Interviewer: The target is an actinomycete YbhB/YbcL family Raf kinase inhibitor-like protein: MTTLVGRVLRPLRADPLRSPLARAELTAGQEIILTSPDFSDGTSIPSAAAGPGVGDNISPTLKWRQVPTTTAQLVLLLDDIDVPLRTPLMHTAAVLPPTATGIAAGALRRGEAGVWIIPTRLAKDGYSGPRPIRGHGPHRYRFHLLASDTPIPQDVGTVRTLLSTLSGHVIARGQLTGTYERR

The starting design is a 71-residue minibinder: MTEKELFEMLKAVFDRVQDIMDATGYNVVLSYDDILTDELAGADGSVSGIVVDAEIPDEVYDAIQAWVKSQ

Co-folded model of the target and the binder:
Amino acid sequence: MTTLVGRVLRPLRADPLRSPLARAELTAGQEIILTSPDFSDGTSIPSAAAGPGVGDNISPTLKWRQVPTTTAQLVLLLDDIDVPLRTPLMHTAAVLPPTATGIAAGALRRGEAGVWIIPTRLAKDGYSGPRPIRGHGPHRYRFHLLASDTPIPQDVGTVRTLLSTLSGHVIARGQLTGTYERR
Amino acid sequence: MTEKELFEMLKAVFDRVQDIMDATGYNVVLSYDDILTDELAGADGSVSGIVVDAEIPDEVYDAIQAWVKSQ
């Protein structure tokens, strides 16, 4: 009975093409290679990285390469493309130095050196991990890394404004997808 | 209540959540612990794992939660 809602909703999933990250203005012709030692692309995210009340809410280790030398700043985003909404749900956003080649486990948080969290109402201090509806089946969580050729203005305070600022300025991007399911 | 009726009710709630997000430009997230477990899960189901990802005025957040609870 506790999974009835999730099971009933299983066919209702967002459309990745409705994501703001799918906009033509945020495309790039160059690929960043984004990986994690904690999970492989298309595989399960560890329970330590699941959100509050589900796991430990510890952001996974991420590593990347092929960031263009003309990059001014990096932008890291996390979305869930399987929520029972029309549009994917943005979980987390951060601005990182162009020289960064990765982020350590748990380091996607406010106060960490070189990590600028774009706050949300429920995740003001950083990483908000997977909390999918029980019984809904696996959800795909996408880490995105975008290389911007222009600095992000210090007064940017929302994901919406961040993505507007990036429009036309993304010179490389990469993606790593993990899954999480609650039964 | 039938599973079809439950689906239509739940879809209507999530469609409304999406409409509010589109209108305000904020992400609105349903959570078991905060706003929806008893009212939406009247058939003993659960709705969780959705978190508000955007800064919104408290009045807007409160209005959204009140509307969801009234369903």

How does it sit?

Designer: Its first helix does most of the touching. Binder Leu6, Phe7, Leu10 and Phe14 cover target Leu4, Val5, Val8, Leu9, Pro84 and Leu85, while binder Asp15, Asp19 and Asp22 form salt bridges with target Arg86. All structures and outcomes here are computed, with nothing measured.

Interviewer: What do G25E and V29D do?

Designer: In the binder's loop, Gly25 grazes target Arg160 and Val29 rests on target Leu89. The mutant outperforms the start in silico and becomes the working design. The binder resettles, with Asp29 and Met21 against target Arg121. Acids plausibly suit this arginine-rich surface, though neither edit is isolated.

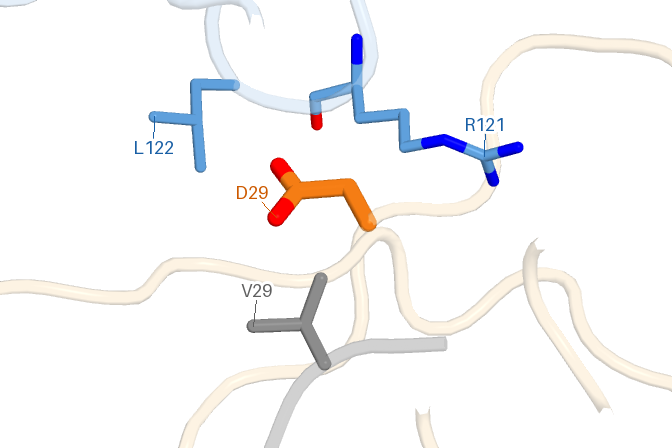
V29D near target Arg121 and Leu122, with the old side chain gray, the new orange and target residues blue. Each close-up shows one of several predicted models, with close polar atoms joined by dashes; the text goes by what most predictions agree on, which may be fewer bonds.

Interviewer: And E3H, K11I, Q18N and E55Q?

Designer: Binder Glu3 touches target Leu4 and Val8, Lys11 meets target Leu12, Gln18 hydrogen-bonds to the target's Arg86 and Thr87 backbone, and Glu55 pairs with target Lys124. The mutant ranks far worse, with no reliable placement. Asparagine may be too short for those backbone bonds, but any edit could contribute.

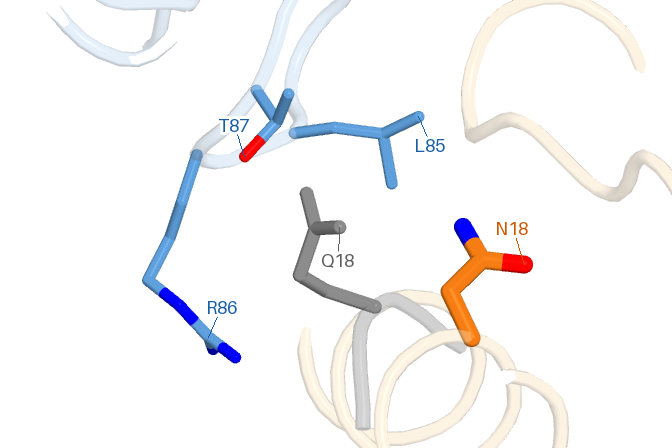
Q18N, overlaid on the earlier pose, beside target Leu85, Arg86 and Thr87.

Interviewer: What about K11R, D15N, D19S and Y26E?

Designer: Besides Lys11's contact, these touch the Asp15 and Asp19 bridges to target Arg86, and Tyr26, which brushes target Thr158. The prediction is about level, so nothing is kept. Arg11 still meets target Leu12, and Glu26 bonds to the target backbone at Arg121, Val159 and Arg160, perhaps offsetting the two lost bridges.

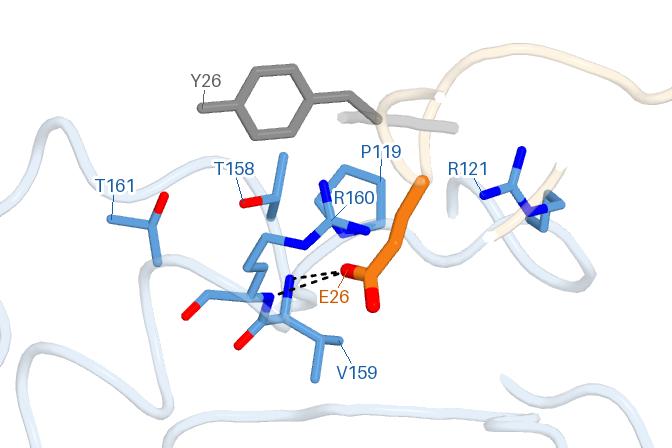
Y26E among target residues including Arg121, Val159 and Arg160.

Interviewer: K11D with G45I?

Designer: Lys11 lies against target Leu12, while Gly45, in the binder's second helix, has no lasting contact. This pair comes out far behind in the prediction, and its placement is uncertain. Aspartate may be too short to cover the leucine, or isoleucine may strain the binder's fold.

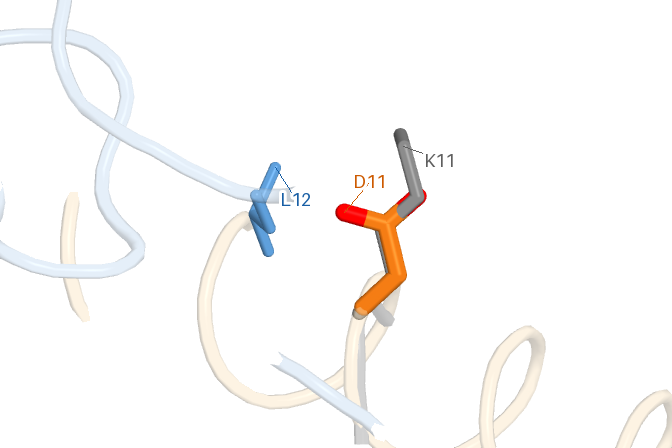
K11D beside target Leu12.

Interviewer: How about F7Y, M9K, D29S and V51T?

Designer: Binder Phe7 touches target Val8 and Asp29 touches target Arg121; Met9 and Val51 are outside the interface. The ranking is essentially unchanged, and the working design stays. Tyr7 also reaches target Leu12 while Ser29 loses contact, suggesting Asp29 is dispensable here.

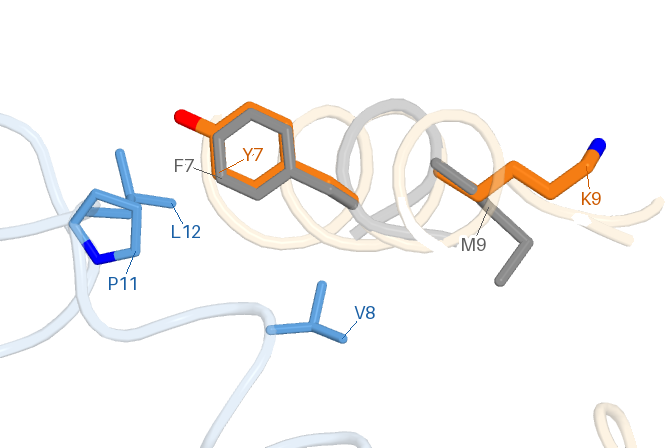
F7Y and M9K, with target Val8, Pro11 and Leu12.

Interviewer: And D15E, M21K, E25N and E55R?

Designer: Asp15 and Glu55 bridge to target Arg86 and Lys124, Met21 lies against target Leu85 and Arg121, and Glu25 skims target Arg160. The mutant is inferior by the score. Asn25 settles against that arginine, but both bridges disappear and Lys21 only grazes target Leu89. Added positive charge probably suits this basic surface poorly.

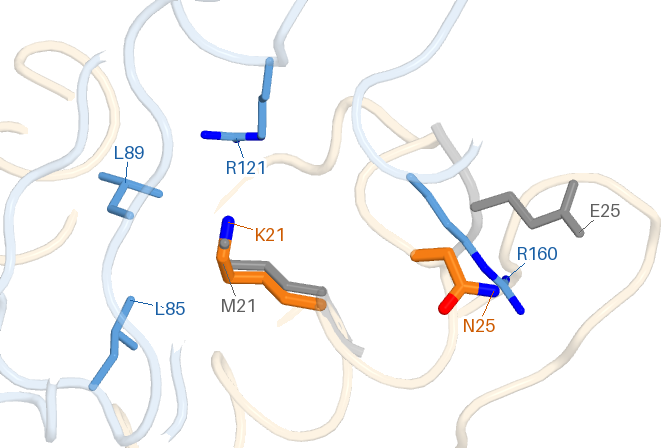
M21K and E25N, with target Leu85, Leu89, Arg121 and Arg160.

Interviewer: What happens with Q18E, Y26D, Q65E and K69E?

Designer: Gln18 holds the backbone of target Arg86 and Thr87, Tyr26 hardly reaches target Thr158, and Gln65 and Lys69, in the binder's third helix, make no stable contact. The edits are expected to enhance affinity, and all four carry forward. Glu18 keeps its backbone bonds and adds a salt bridge to target Arg86. Asp26 pairs with target Arg160, and Glu69 gains a backbone bond with target Arg131. Charge complementarity is the likely shared reason.

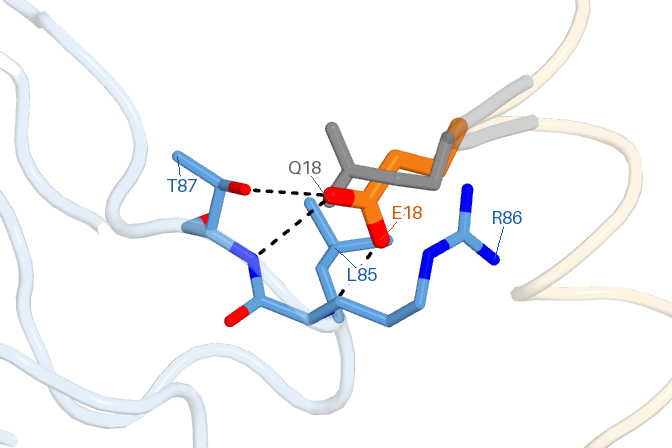
Q18E with target Leu85, Arg86 and Thr87.

Interviewer: Then K11L, E18I, D26S and V28T?

Designer: Lys11 touches target Leu12, Glu18 and Asp26 make those new bridges, and Val28's backbone bonds to target Arg121. The mutant underperforms badly in silico, leaving no trustworthy pose to inspect. Isoleucine cannot supply Glu18's side-chain bonds and serine lacks Asp26's charge, which may explain it.

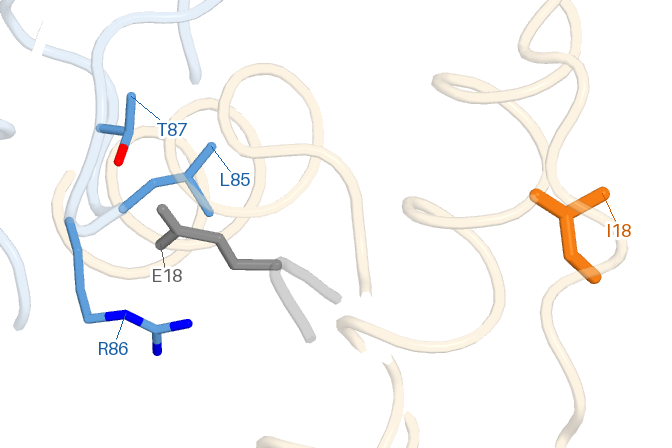
E18I, overlaid on the earlier pose, near target Leu85, Arg86 and Thr87.

Interviewer: L10K and E69R?

Designer: Binder Leu10 nestles among target Val5, Val8 and Leu9, and Glu69 has its backbone bond with target Arg131. A large reduction in affinity is predicted. Lys10 scarcely reaches the patch, Arg69 loses contact, and the displaced binder gives up bridges to target Arg86 and Arg160. A charge among hydrophobic side chains is the likelier culprit.

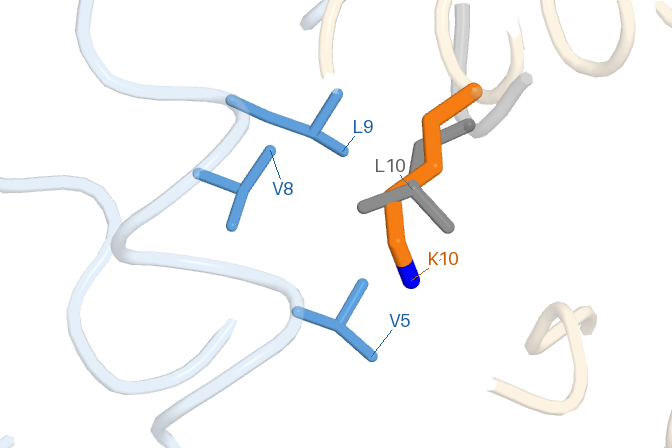
L10K facing target Val5, Val8 and Leu9.

Interviewer: What of L10I, D15N, D19S and E25K?

Designer: Leu10 fills that same patch, Asp15 and Asp19 pair with target Arg86, and Glu25's backbone bonds to target Arg121. This mutant ranks worse. Ile10 retains only target Leu9, and hydrogen bonds replace both bridges. Since D15N and D19S appeared in a level mutant earlier, I suspect isoleucine's branched shape, or Lys25 near target arginines.

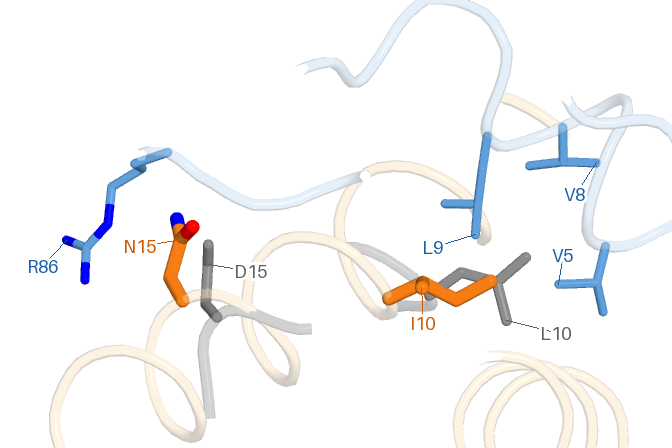
L10I and D15N, with target Val5, Val8, Leu9 and Arg86.

Interviewer: And V28I, A41S, D44L and E55K?

Designer: Only Val28 has a steady contact, its backbone bond to target Arg121; Glu55 has lost its partner in this pose. The mutant comes out far ahead in the prediction and becomes the working design. Ile28 lies against target Pro119 and Lys124, and the binder shifts, drawing Glu25 against target Arg160. The larger side chain may fit better, but the other three edits, still out of contact, could act through the fold.

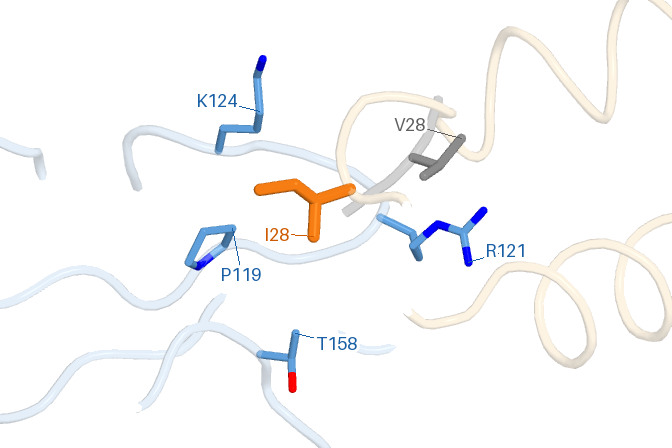
V28I among target Pro119, Arg121, Lys124 and Thr158.

Interviewer: What do M21R, L30V, S31R and D58V do?

Designer: Binder Met21 touches target Leu89 and Arg121, Leu30's backbone bonds to that arginine, Ser31 brushes it, and Asp58 bridges target Arg134 and Arg182. The result is far inferior by the score. Val30 keeps its bond, but Arg21 loses target Arg121, Val58 loses both bridges, and binder Tyr32 gives up several contacts. Adding two arginines while removing an acid probably repels this target.

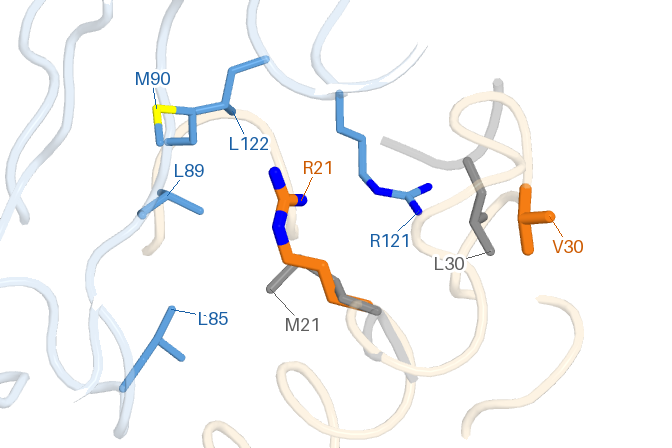
M21R and L30V near target Leu85, Leu89, Arg121 and Leu122.

Interviewer: K11F with N27W?

Designer: Lys11 rests on target Leu12, and Asn27 just reaches target Arg121. The pair ranks much worse. Phe11 still meets the leucine and Trp27 makes only glancing contacts, while the binder's loop loses its Ile28 contact with target Pro119 and its Asp29 bridge to target Lys124. Tryptophan may disturb the loop, though every mutant lacking lysine or arginine at position 11 has also fallen behind.

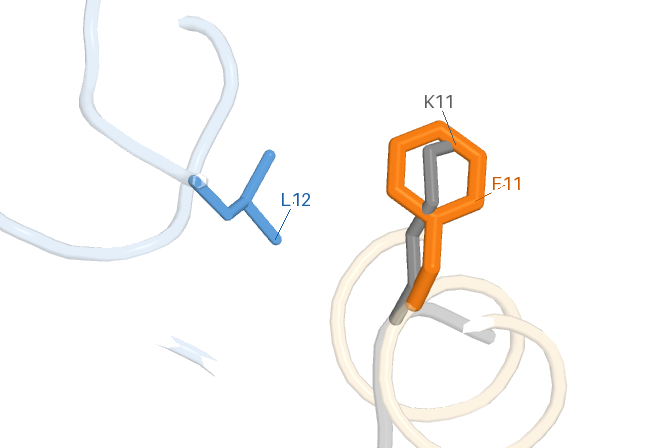
K11F beside target Leu12.

Interviewer: How about N27D, I28D, I64W and E65V?

Designer: Asn27 skims target Arg121, Ile28 covers target Pro119 and Lys124, Ile64 touches target Val5, and Glu65 bonds to the backbone of target Thr3 and Leu4. Affinity is expected to drop sharply. Asp28 and Val65 lose contact, and Trp64 only grazes the valine. Apparently an acid cannot replace a hydrophobic fit, and valine cannot accept those hydrogen bonds.

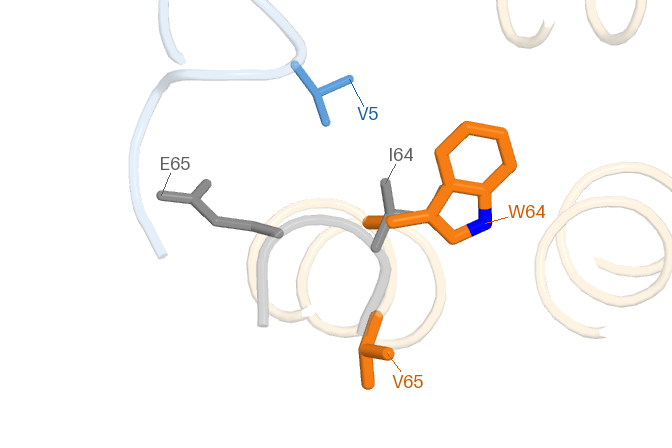
E65V and I64W near target Val5, with the old binder overlaid on the new pose.

Interviewer: And E59D with E65D?

Designer: Glu59 is outside the interface, while Glu65 grips the target's N-terminal backbone. The mutant ties in silico and is not kept. Asp65 preserves those bonds and adds one to target Val5, although binder Glu18 loses its bridge to target Arg86. Either acid seems to serve at position 65.

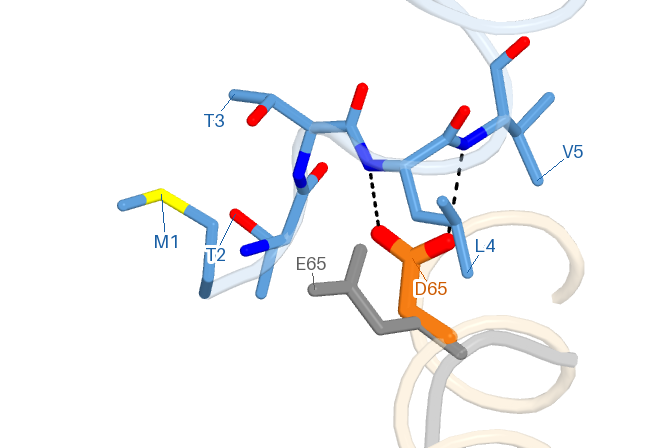
E65D beside target Met1 through Val5.

Interviewer: Which design is best overall?

Designer: The one carrying Q18E, G25E, Y26D, V28I, V29D, A41S, D44L, E55K, Q65E and K69E. It ranks far better than the start, with a confidently predicted interface: MTEKELFEMLKAVFDRVEDIMDATEDNIDLSYDDILTDELSGALGSVSGIVVDAKIPDEVYDAIEAWVESQ

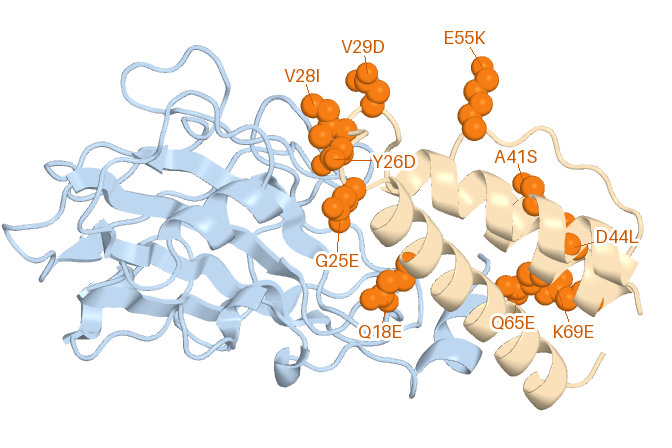
The final complex, with the target pale blue, the binder pale orange and changed side chains as orange spheres.

Interviewer: So what does this target want from a binder?

Designer: The predictions favor hydrophobic contacts bordered by acids. Binder Leu6, Phe7, Leu10, Phe14, Tyr61 and Ile64 cover the target's N-terminal helix. Binder Met21 and Tyr32 meet target Leu89 and Arg121, and Ile28 covers target Pro119. Position 11 appears to need a long, basic side chain.

Among the acids, binder Asp15, Glu18 and Asp19 engage target Arg86, Glu25 pairs with target Arg160, and Asp58 with target Arg134 and Arg182. Either acid at binder position 65 holds the target's N-terminal backbone.

Because edits came in groups, single-residue lessons are inferences. Still, the predictions argue against charge at binder positions 10 and 28, basic residues at 21, tryptophan at 27 and 64, and side chains that cannot hydrogen-bond at 18 and 65.